The binder is a nanobody, and it covers a patch of strands and adjoining loops on its target. The strands offer lysines, glycine and small or greasy side chains, and one neighbouring loop is acidic. A good partner therefore needs negative charge, nonpolar bulk and some positive charge, each in the right place. The target is a TIGR04076 family protein from Bacillota, and the sequence shown may be one domain of it.

Nothing here has been measured: structures and outcomes alike are computed, with each substitution judged by how a structure prediction model scores the interface.

Target sequence: MADIMITAKEVKGHCAAGLKAGDKVVLRGATISLQESDAVCSFAFANLYPAVFAARLGKDLKELGLTTRTVQCIDPGPPYSEGGTVLFEVKII

Starting nanobody: QVQLQESGGGLVQAGGSLRLSCAASGSDFRLLFVDWDRQAPGKQRELVATINDRGRTVYADSVKGRFTISRDNAKNTVYLQMNSLKPEDTAVYYCNATVEDEYGDTYDYWGQGTQVTVSS

Structure prediction before any mutation:
Amino acid sequence: MADIMITAKEVKGHCAAGLKAGDKVVLRGATISLQESDAVCSFAFANLYPAVFAARLGKDLKELGLTTRTVQCIDPGPPYSEGGTVLFEVKII
Amino acid sequence: QVQLQESGGGLVQAGGSLRLSCAASGSDFRLLFVDWDRQAPGKQRELVATINDRGRTVYADSVKGRFTISRDNAKNTVYLQMNSLKPEDTAVYYCNATVEDEYGDTYDYWGQGTQVTVSS
């Protein structure tokens, strides 16, 4: 399976996990590479994983309708919540 | 508005070196992170390396140990030092910069691409 870099591309509003634009989560083999990763939001990771897993198996995410290979976190942000939304870009490395 | 200027591509023999530059210019922006991507004919664009504003670097496995990404914040410029080049590194290399304006909003900019050709 391919290795993956997840980048917090944009943070709208307040992220409870403290993510900032440019933060990375790097998957190498069966692990999250702690040396190459910043903070990992447990809620976001769970909802990103279907797209991440498809990409790891070689699926081009654009063929799934994700034209910029971007998936948002679970928090829909204002006005639907008091928090914020992070947009994550998924790249094969 | 922010503009990107890529430079440093060219033709080189296998085993050689090149240094690519991606210079960002404009007013009232902060360079957050830069990805170097590449695309060979008939292939998908792939990440080569990235660097963020806190020094986090990530490399594709195919270039790890041979390529080094760095940044000079005073010049708003990111470099890709490519050593031990192989014919498989032949591609158009693209700089993709994400910047932050004075209001905290982020924007993406792309360079025009620079050709790197590695002859055997």

In the starting model, Phe33 in CDR1 lies against the target's Thr7, Lys9 and Gly22. Nearby, Asp35 (CDR1) and Asp37 (framework) form salt bridges with the target's Lys91, and Asp108 (CDR3) pairs with its Lys9. CDR2 supplies Arg54, which pairs with the target's Asp23, and Arg56, which reaches its acidic loop at Glu36 and Asp38. This design is the first reference. Each mutant is built on the reference of the moment and replaces it only if it is predicted to do better.

## Leu31Ile + Arg56Lys

Predicted bottom line on Leu31Ile + Arg56Lys: much poorer binding. The reference stays. Leu31, in CDR1, has no steady contact with the target. Arg56, in CDR2, packs against the target's Lys24 and Glu36, hydrogen-bonds to the backbone of Gln35 and Ser37, and pairs with Asp38. The mutant's own placement is too uncertain to read new contacts from. Lysine keeps the positive charge, so charge alone doesn't explain the drop, and the two substitutions can't be separated.

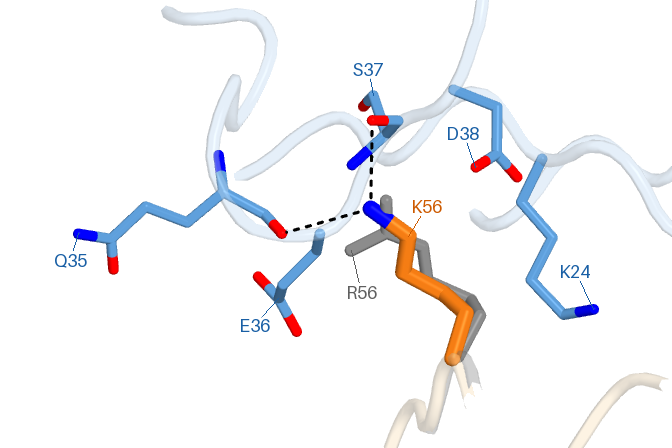
Arg56Lys beside the target's Lys24, Gln35, Glu36, Ser37 and Asp38, with the old side chain gray, the new one orange and the target blue. Each close-up shows one of several predicted models, with close polar atoms joined by dashes; the discussion ignores those that don't recur across predictions.

## Arg54Trp + Thr106Glu

According to the prediction, the Arg54Trp + Thr106Glu mutant binds the target worse than the reference, which is kept. Arg54 (CDR2) pairs with the target's Asp23 and hydrogen-bonds to the backbone of Ala21. Thr106 (CDR3) only grazes the target's Lys9 and Glu10. The model doesn't settle on a pose for this mutant, but tryptophan has no charge to offer Asp23, which probably contributes.

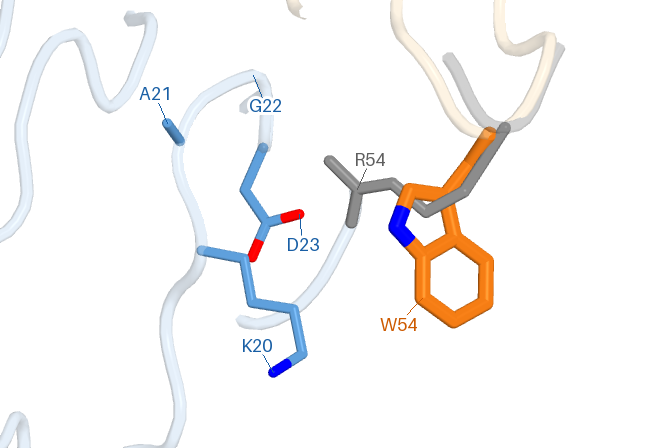
Arg54Trp, laid onto the earlier design's pose, near the target's Lys20, Ala21, Gly22 and Asp23.

## Thr50Tyr + Asp108Tyr

Computed Thr50Tyr + Asp108Tyr against the reference: the outcome is negative for binding, and neither substitution is carried forward. Thr50 (CDR2) is a small side chain resting on the target's Met5. Asp108 (CDR3) holds a salt bridge with the target's Lys9. Tyrosine can't replace that negative charge, a likely part of the loss, though the new contacts can't be trusted and the bulk added at 50 may matter too.

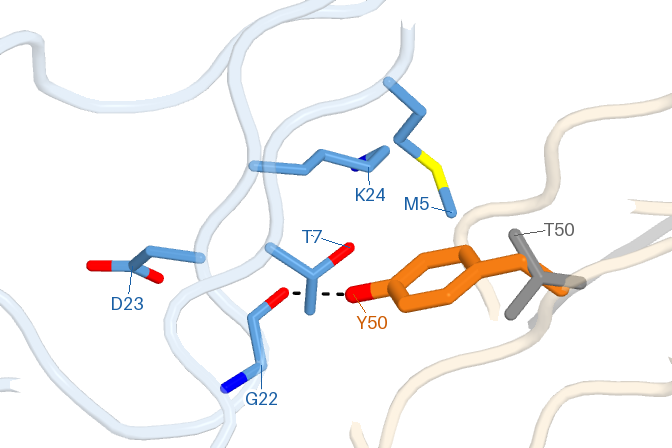
Thr50Tyr near the target's Met5, Thr7, Gly22, Asp23 and Lys24.

## Leu32Arg + Val58Leu

Predicted bottom line on Leu32Arg + Val58Leu: poorer binding, so the reference is unchanged. Leu32 (CDR1) lightly touches the target's Ala21, while Val58 (CDR2) packs on its Met5 and Val26. Leucine at 58 is still nonpolar. Arginine at 32 is the sharper change, putting a positive charge beside a small nonpolar residue, and may be the larger problem. With no dependable pose, that remains a guess.

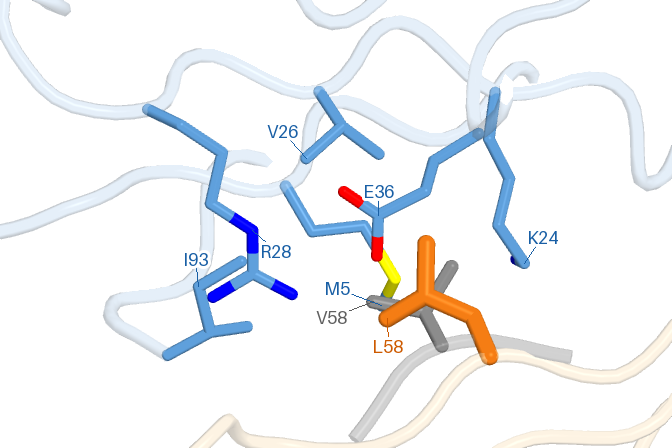
Val58Leu among the target's Met5, Lys24, Val26, Arg28, Glu36 and Ile93.

## Phe33His + Asp35Pro

The prediction has the Phe33His + Asp35Pro mutant binding the target far worse than the reference, which remains in place. Both residues are in CDR1. Phe33 covers the target's Thr7, Lys9 and Gly22. Asp35 pairs with Lys91, although it also sits close to the target's Glu89, a like charge. Proline is uncharged, so the salt bridge cannot survive. Histidine is also more polar than phenylalanine, and the pair doesn't show which loss costs more.

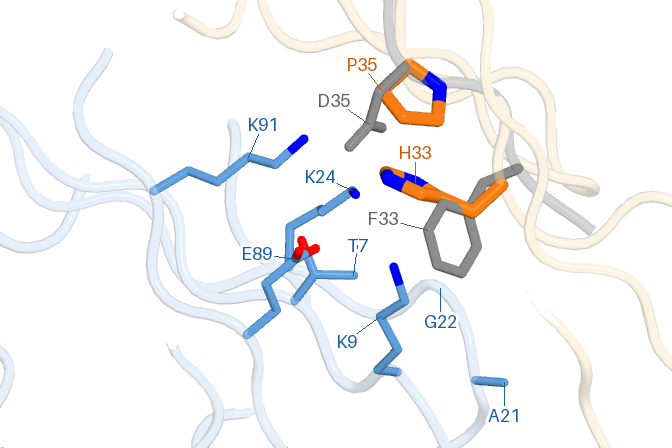
Phe33His and Asp35Pro, laid onto the earlier design's pose, near the target's Thr7, Lys9, Ala21, Gly22, Lys24, Glu89 and Lys91.

## Leu32Val + Thr50Glu

Computed Leu32Val + Thr50Glu against the reference: negative for binding, and both substitutions are dropped. Leu32Val (CDR1) is a mild trim of a side chain that just reaches the target's Ala21. Thr50Glu (CDR2) is more drastic, placing a charge where threonine rests on the target's nonpolar Met5. That mismatch is a plausible cause, but the mutant's interface is not modelled clearly enough to confirm it.

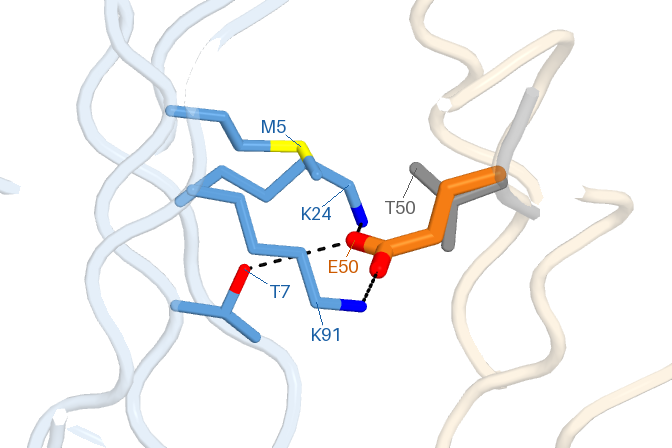
Thr50Glu near the target's Met5, Thr7, Lys24 and Lys91.

## Asp35Ser + Arg54His

Predicted bottom line on Asp35Ser + Arg54His: much poorer binding. The reference holds. Each substitution touches a salt bridge: Asp35 (CDR1) with the target's Lys91, and Arg54 (CDR2) with its Asp23. Serine is neutral, and histidine is less reliably charged than arginine, so weakened charge pairing at both sites is the likeliest reason. How the loss divides between them is unknown.

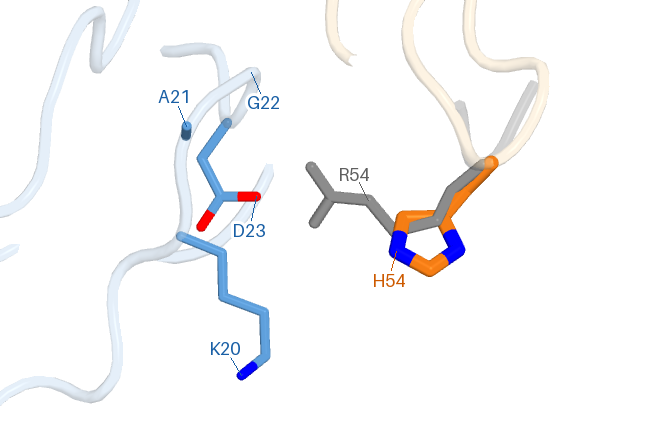
Arg54His, laid onto the earlier design's pose, near the target's Lys20, Ala21, Gly22 and Asp23.

## Asp35Glu + Asn96Tyr

According to the prediction, the Asp35Glu + Asn96Tyr mutant binds the target worse than the reference, and the reference stands. Glutamate at 35 (CDR1) keeps the negative charge that pairs with the target's Lys91, but on a longer side chain. Asn96 (CDR3) makes only slight contact with the target's Lys9, and tyrosine there is far bulkier. Size may be the trouble at either position, but the uncertain pose leaves this open.

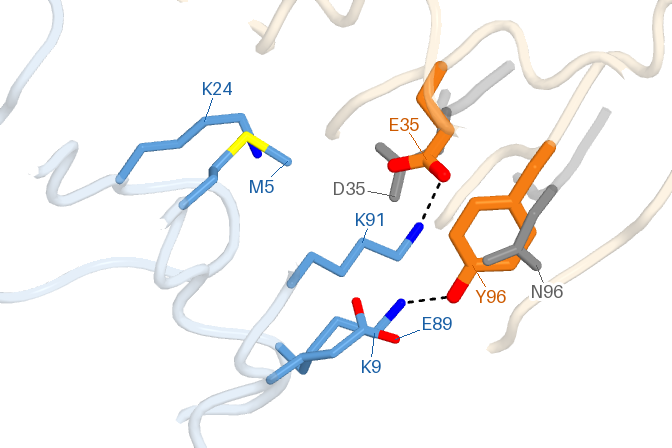
Asp35Glu and Asn96Tyr near the target's Met5, Lys9, Lys24, Glu89 and Lys91.

## Phe33Lys + Tyr59Phe

Computed Phe33Lys + Tyr59Phe against the reference: strongly negative for binding, and neither is kept. Phe33 (CDR1) lies on the target's Thr7, Lys9 and Gly22, so lysine there brings a positive charge up to another one. That repulsion is a reasonable suspect. Tyr59 (CDR2) contacts the target's Arg28 through its backbone, a bond that doesn't depend on the side chain. The mutant's pose is again unreliable.

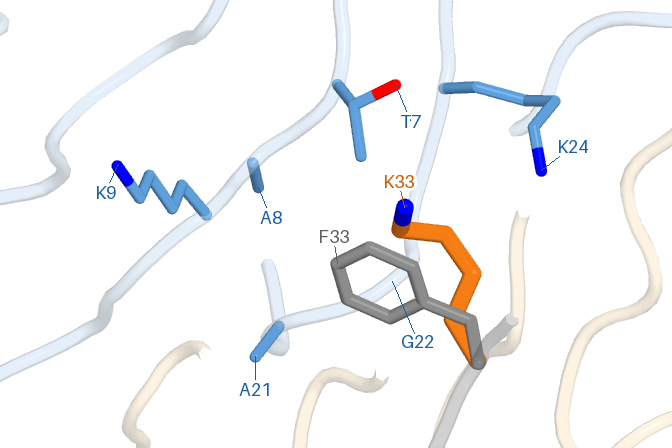
Phe33Lys near the target's Thr7, Ala8, Lys9, Ala21, Gly22 and Lys24.

## Arg56Lys + Val58Ile

Predicted bottom line on Arg56Lys + Val58Ile: improved binding. Both substitutions, in CDR2, are carried forward in a new reference. Lys56 keeps the salt bridge with the target's Asp38 and the packing on Glu36, and gains a hydrogen bond to Glu36's backbone. It gives up arginine's contacts with Lys24, Gln35 and Ser37. Ile58 still packs on Met5 and Val26 and now reaches Lys24, as its slightly larger nonpolar side chain might allow.

Elsewhere, the binder's Gln44 and Leu47 gain hydrogen bonds to the target's Gly58 and Ile92, while Asn52 and Arg54 lose theirs to Gly22 and Ala21. Arg56Lys also appeared in a losing pair, so its own effect is unresolved.

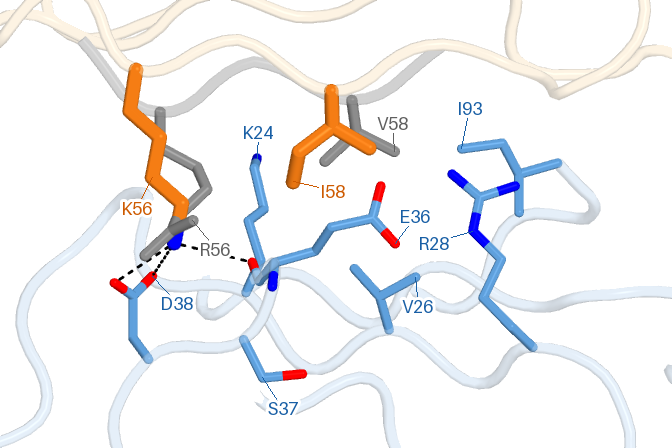
Arg56Lys and Val58Ile near the target's Lys24, Val26, Arg28, Glu36, Ser37, Asp38 and Ile93.

## Tyr59Phe + Thr106Tyr

The prediction has the Tyr59Phe + Thr106Tyr mutant binding the target better than the reference, so it becomes the new one. Phe59 (CDR2) keeps the backbone hydrogen bond to the target's Arg28. Tyr106 (CDR3) turns threonine's glancing touch into packing on Glu10 and Ala21, plus a hydrogen bond to the backbone of Val11. Its larger aromatic side chain probably accounts for the added contact. Asn52 and Arg54 also regain their hydrogen bonds to the target's Gly22 and Ala21.

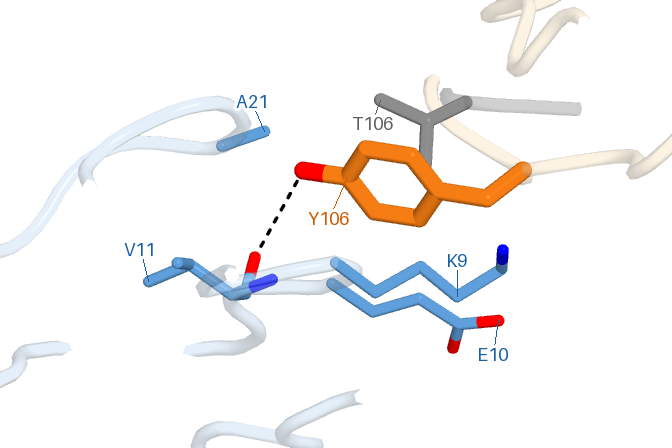
Thr106Tyr near the target's Lys9, Glu10, Val11 and Ala21.

## Phe33Asp + Thr98Leu

Computed Phe33Asp + Thr98Leu against the reference: negative for binding, and the reference is retained. Asp33 (CDR1) gains a salt bridge with the target's Lys24 but gives up phenylalanine's packing on Thr7, Lys9, Ala21 and Gly22. Leu98 (CDR3) now packs on Lys9, which Thr98 scarcely reached. The lost nonpolar coverage at 33 seems to outweigh the new charge pair. Hydrogen bonds from Gln44 and Leu47 to the target disappear as well.

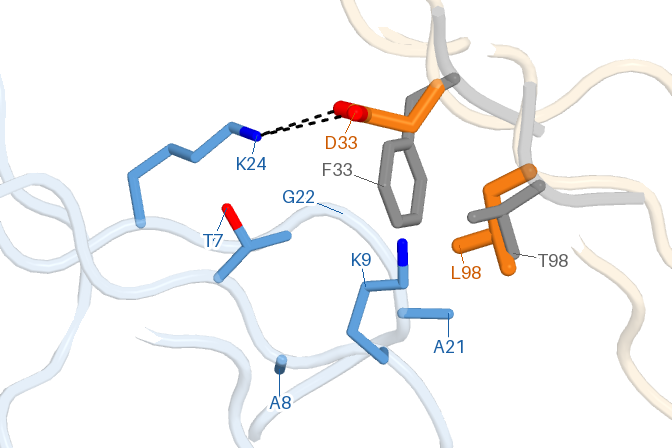
Phe33Asp and Thr98Leu near the target's Thr7, Ala8, Lys9, Ala21, Gly22 and Lys24.

## Thr98Leu + Tyr106Thr

Predicted bottom line on Thr98Leu + Tyr106Thr: improved binding, and the pair enters the reference. Both positions are in CDR3, and 106 returns to its starting residue. Leu98 packs on the target's Lys9 and Ala21, as its nonpolar side chain would favor. Thr106 gives up Glu10 and Val11 but still packs on Ala21, and hydrogen-bonds to the backbone of Lys9.

In CDR1, Leu32 now packs on Ala21, Phe33 reaches Lys24, and Asp35 adds a salt bridge with Lys24. In exchange, Asn52 and Arg54 again lose their hydrogen bonds, and Thr50 leaves Met5.

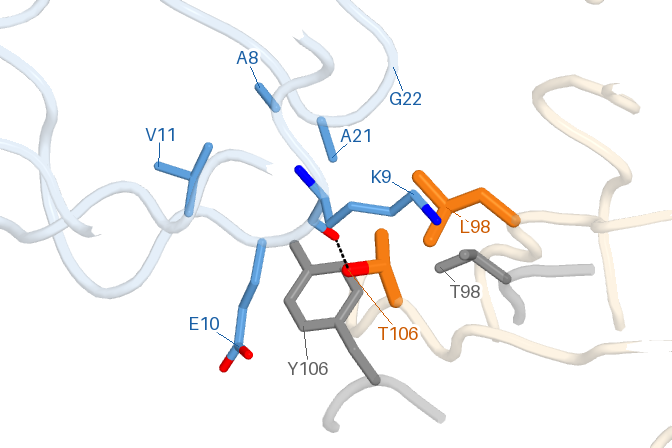
Thr98Leu and Tyr106Thr near the target's Ala8, Lys9, Glu10, Val11, Ala21 and Gly22.

## Val34Thr + Thr50Ser

According to the prediction, the Val34Thr + Thr50Ser mutant binds the target about as well as the reference, which is kept. Val34 (CDR1) has no steady contact with the target, and neither does its replacement. Thr50 (CDR2) packs on the target's Lys24, whereas the smaller serine only brushes Lys24 and Met5. Ile58 picks up packing on Met5, which may offset that small loss.

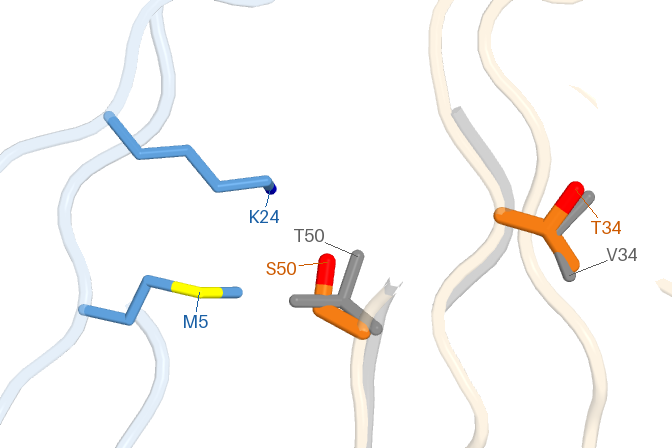
Val34Thr and Thr50Ser near the target's Met5 and Lys24.

## Asp35Glu + Lys56Met

Computed Asp35Glu + Lys56Met against the reference: strongly negative for binding, so neither goes forward. Glu35 (CDR1) keeps both salt bridges, with the target's Lys24 and Lys91. Met56 (CDR2) still packs on Glu36 but loses the backbone hydrogen bond there and the salt bridge with Asp38. An uncharged side chain facing an acidic loop is the likelier fault, though the longer Glu35 isn't cleared. Phe33, Asp37 and Gln44 each lose a contact too.

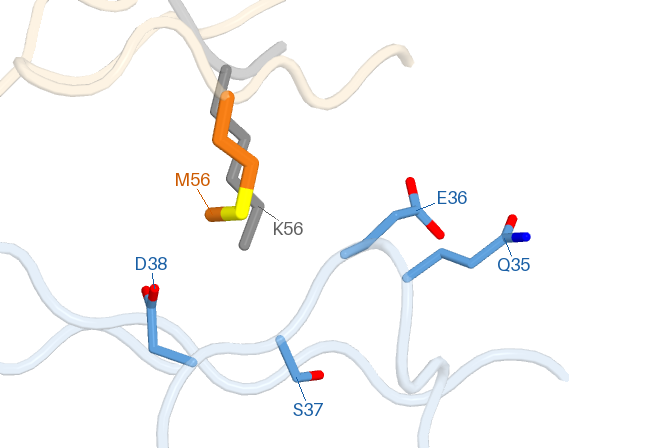
Lys56Met near the target's Gln35, Glu36, Ser37 and Asp38.

## Phe59Glu + Leu98Tyr

Predicted bottom line on Phe59Glu + Leu98Tyr: much poorer binding, and the reference is unchanged. Glu59 (CDR2) keeps the backbone hydrogen bond to the target's Arg28. Tyr98 (CDR3) still packs on Lys9 and hydrogen-bonds to its backbone, but no longer touches Ala21. In CDR1, Leu32 also leaves Ala21, and Asp35 loses its salt bridge with Lys24. Asn52 and Arg54 regain hydrogen bonds, so the contacts only partly explain so large a drop.

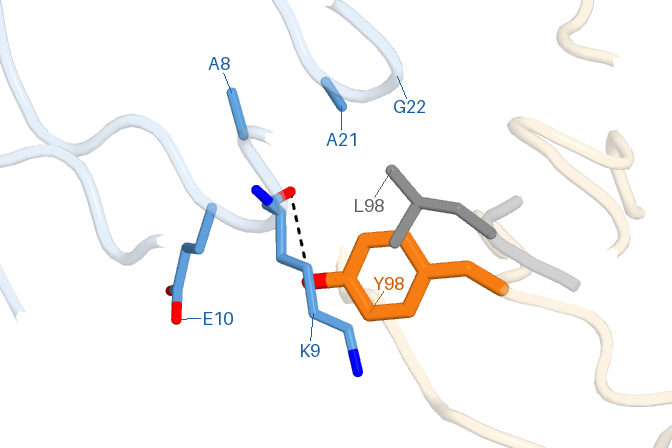
Leu98Tyr near the target's Ala8, Lys9, Glu10, Ala21 and Gly22.

## What this target wants

The best design overall is the reference left standing after Thr98Leu + Tyr106Thr. It differs from the start by Arg56Lys, Val58Ile, Tyr59Phe and Thr98Leu, and is predicted to bind far better.

Final nanobody: QVQLQESGGGLVQAGGSLRLSCAASGSDFRLLFVDWDRQAPGKQRELVATINDRGKTIFADSVKGRFTISRDNAKNTVYLQMNSLKPEDTAVYYCNALVEDEYGDTYDYWGQGTQVTVSS

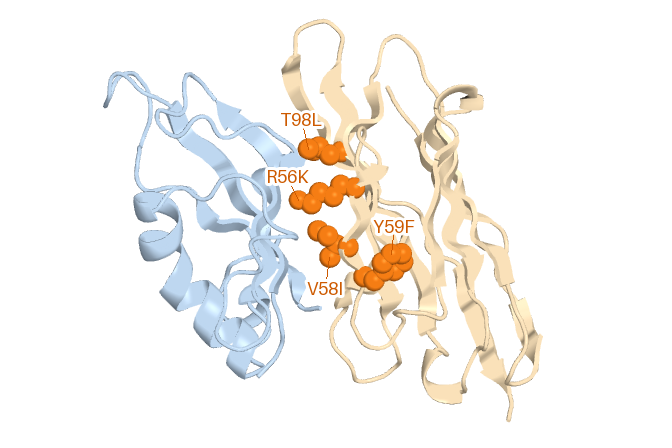
The whole final complex, with the target pale blue, the binder pale orange and the side chains that differ from the start shown as orange spheres.

The predictions favor a broad nonpolar side chain at 33, lying over the target's Thr7, Lys9, Gly22 and Lys24. Histidine, lysine and aspartate all appear in losing mutants, even though aspartate finds a salt bridge.

They favor aspartate at 35, facing Lys24 and Lys91. Proline, serine and glutamate all accompany losses, but always with a second substitution. Asp108, paired with Lys9, also looks worth keeping, on the evidence of one mutant.

At 56, a positive charge suits the acidic loop around Glu36 and Asp38. Lysine sits in the best design and methionine in a much poorer one. At 58, isoleucine fits beside Val26 and Lys24. At 98, leucine suits Lys9 and Ala21 better than tyrosine appears to, though tyrosine was tried only alongside Phe59Glu.

Position 50 tolerates small residues, while tyrosine and glutamate there come with losses. Position 106 is more forgiving, since both threonine and tyrosine occur in improved designs.

What to avoid is positive charge against the lysine-bearing strands, neutral residues where a salt bridge is available, and bulk where the fit is already close. Most substitutions came in pairs, so these are leanings to test one at a time, not settled rules.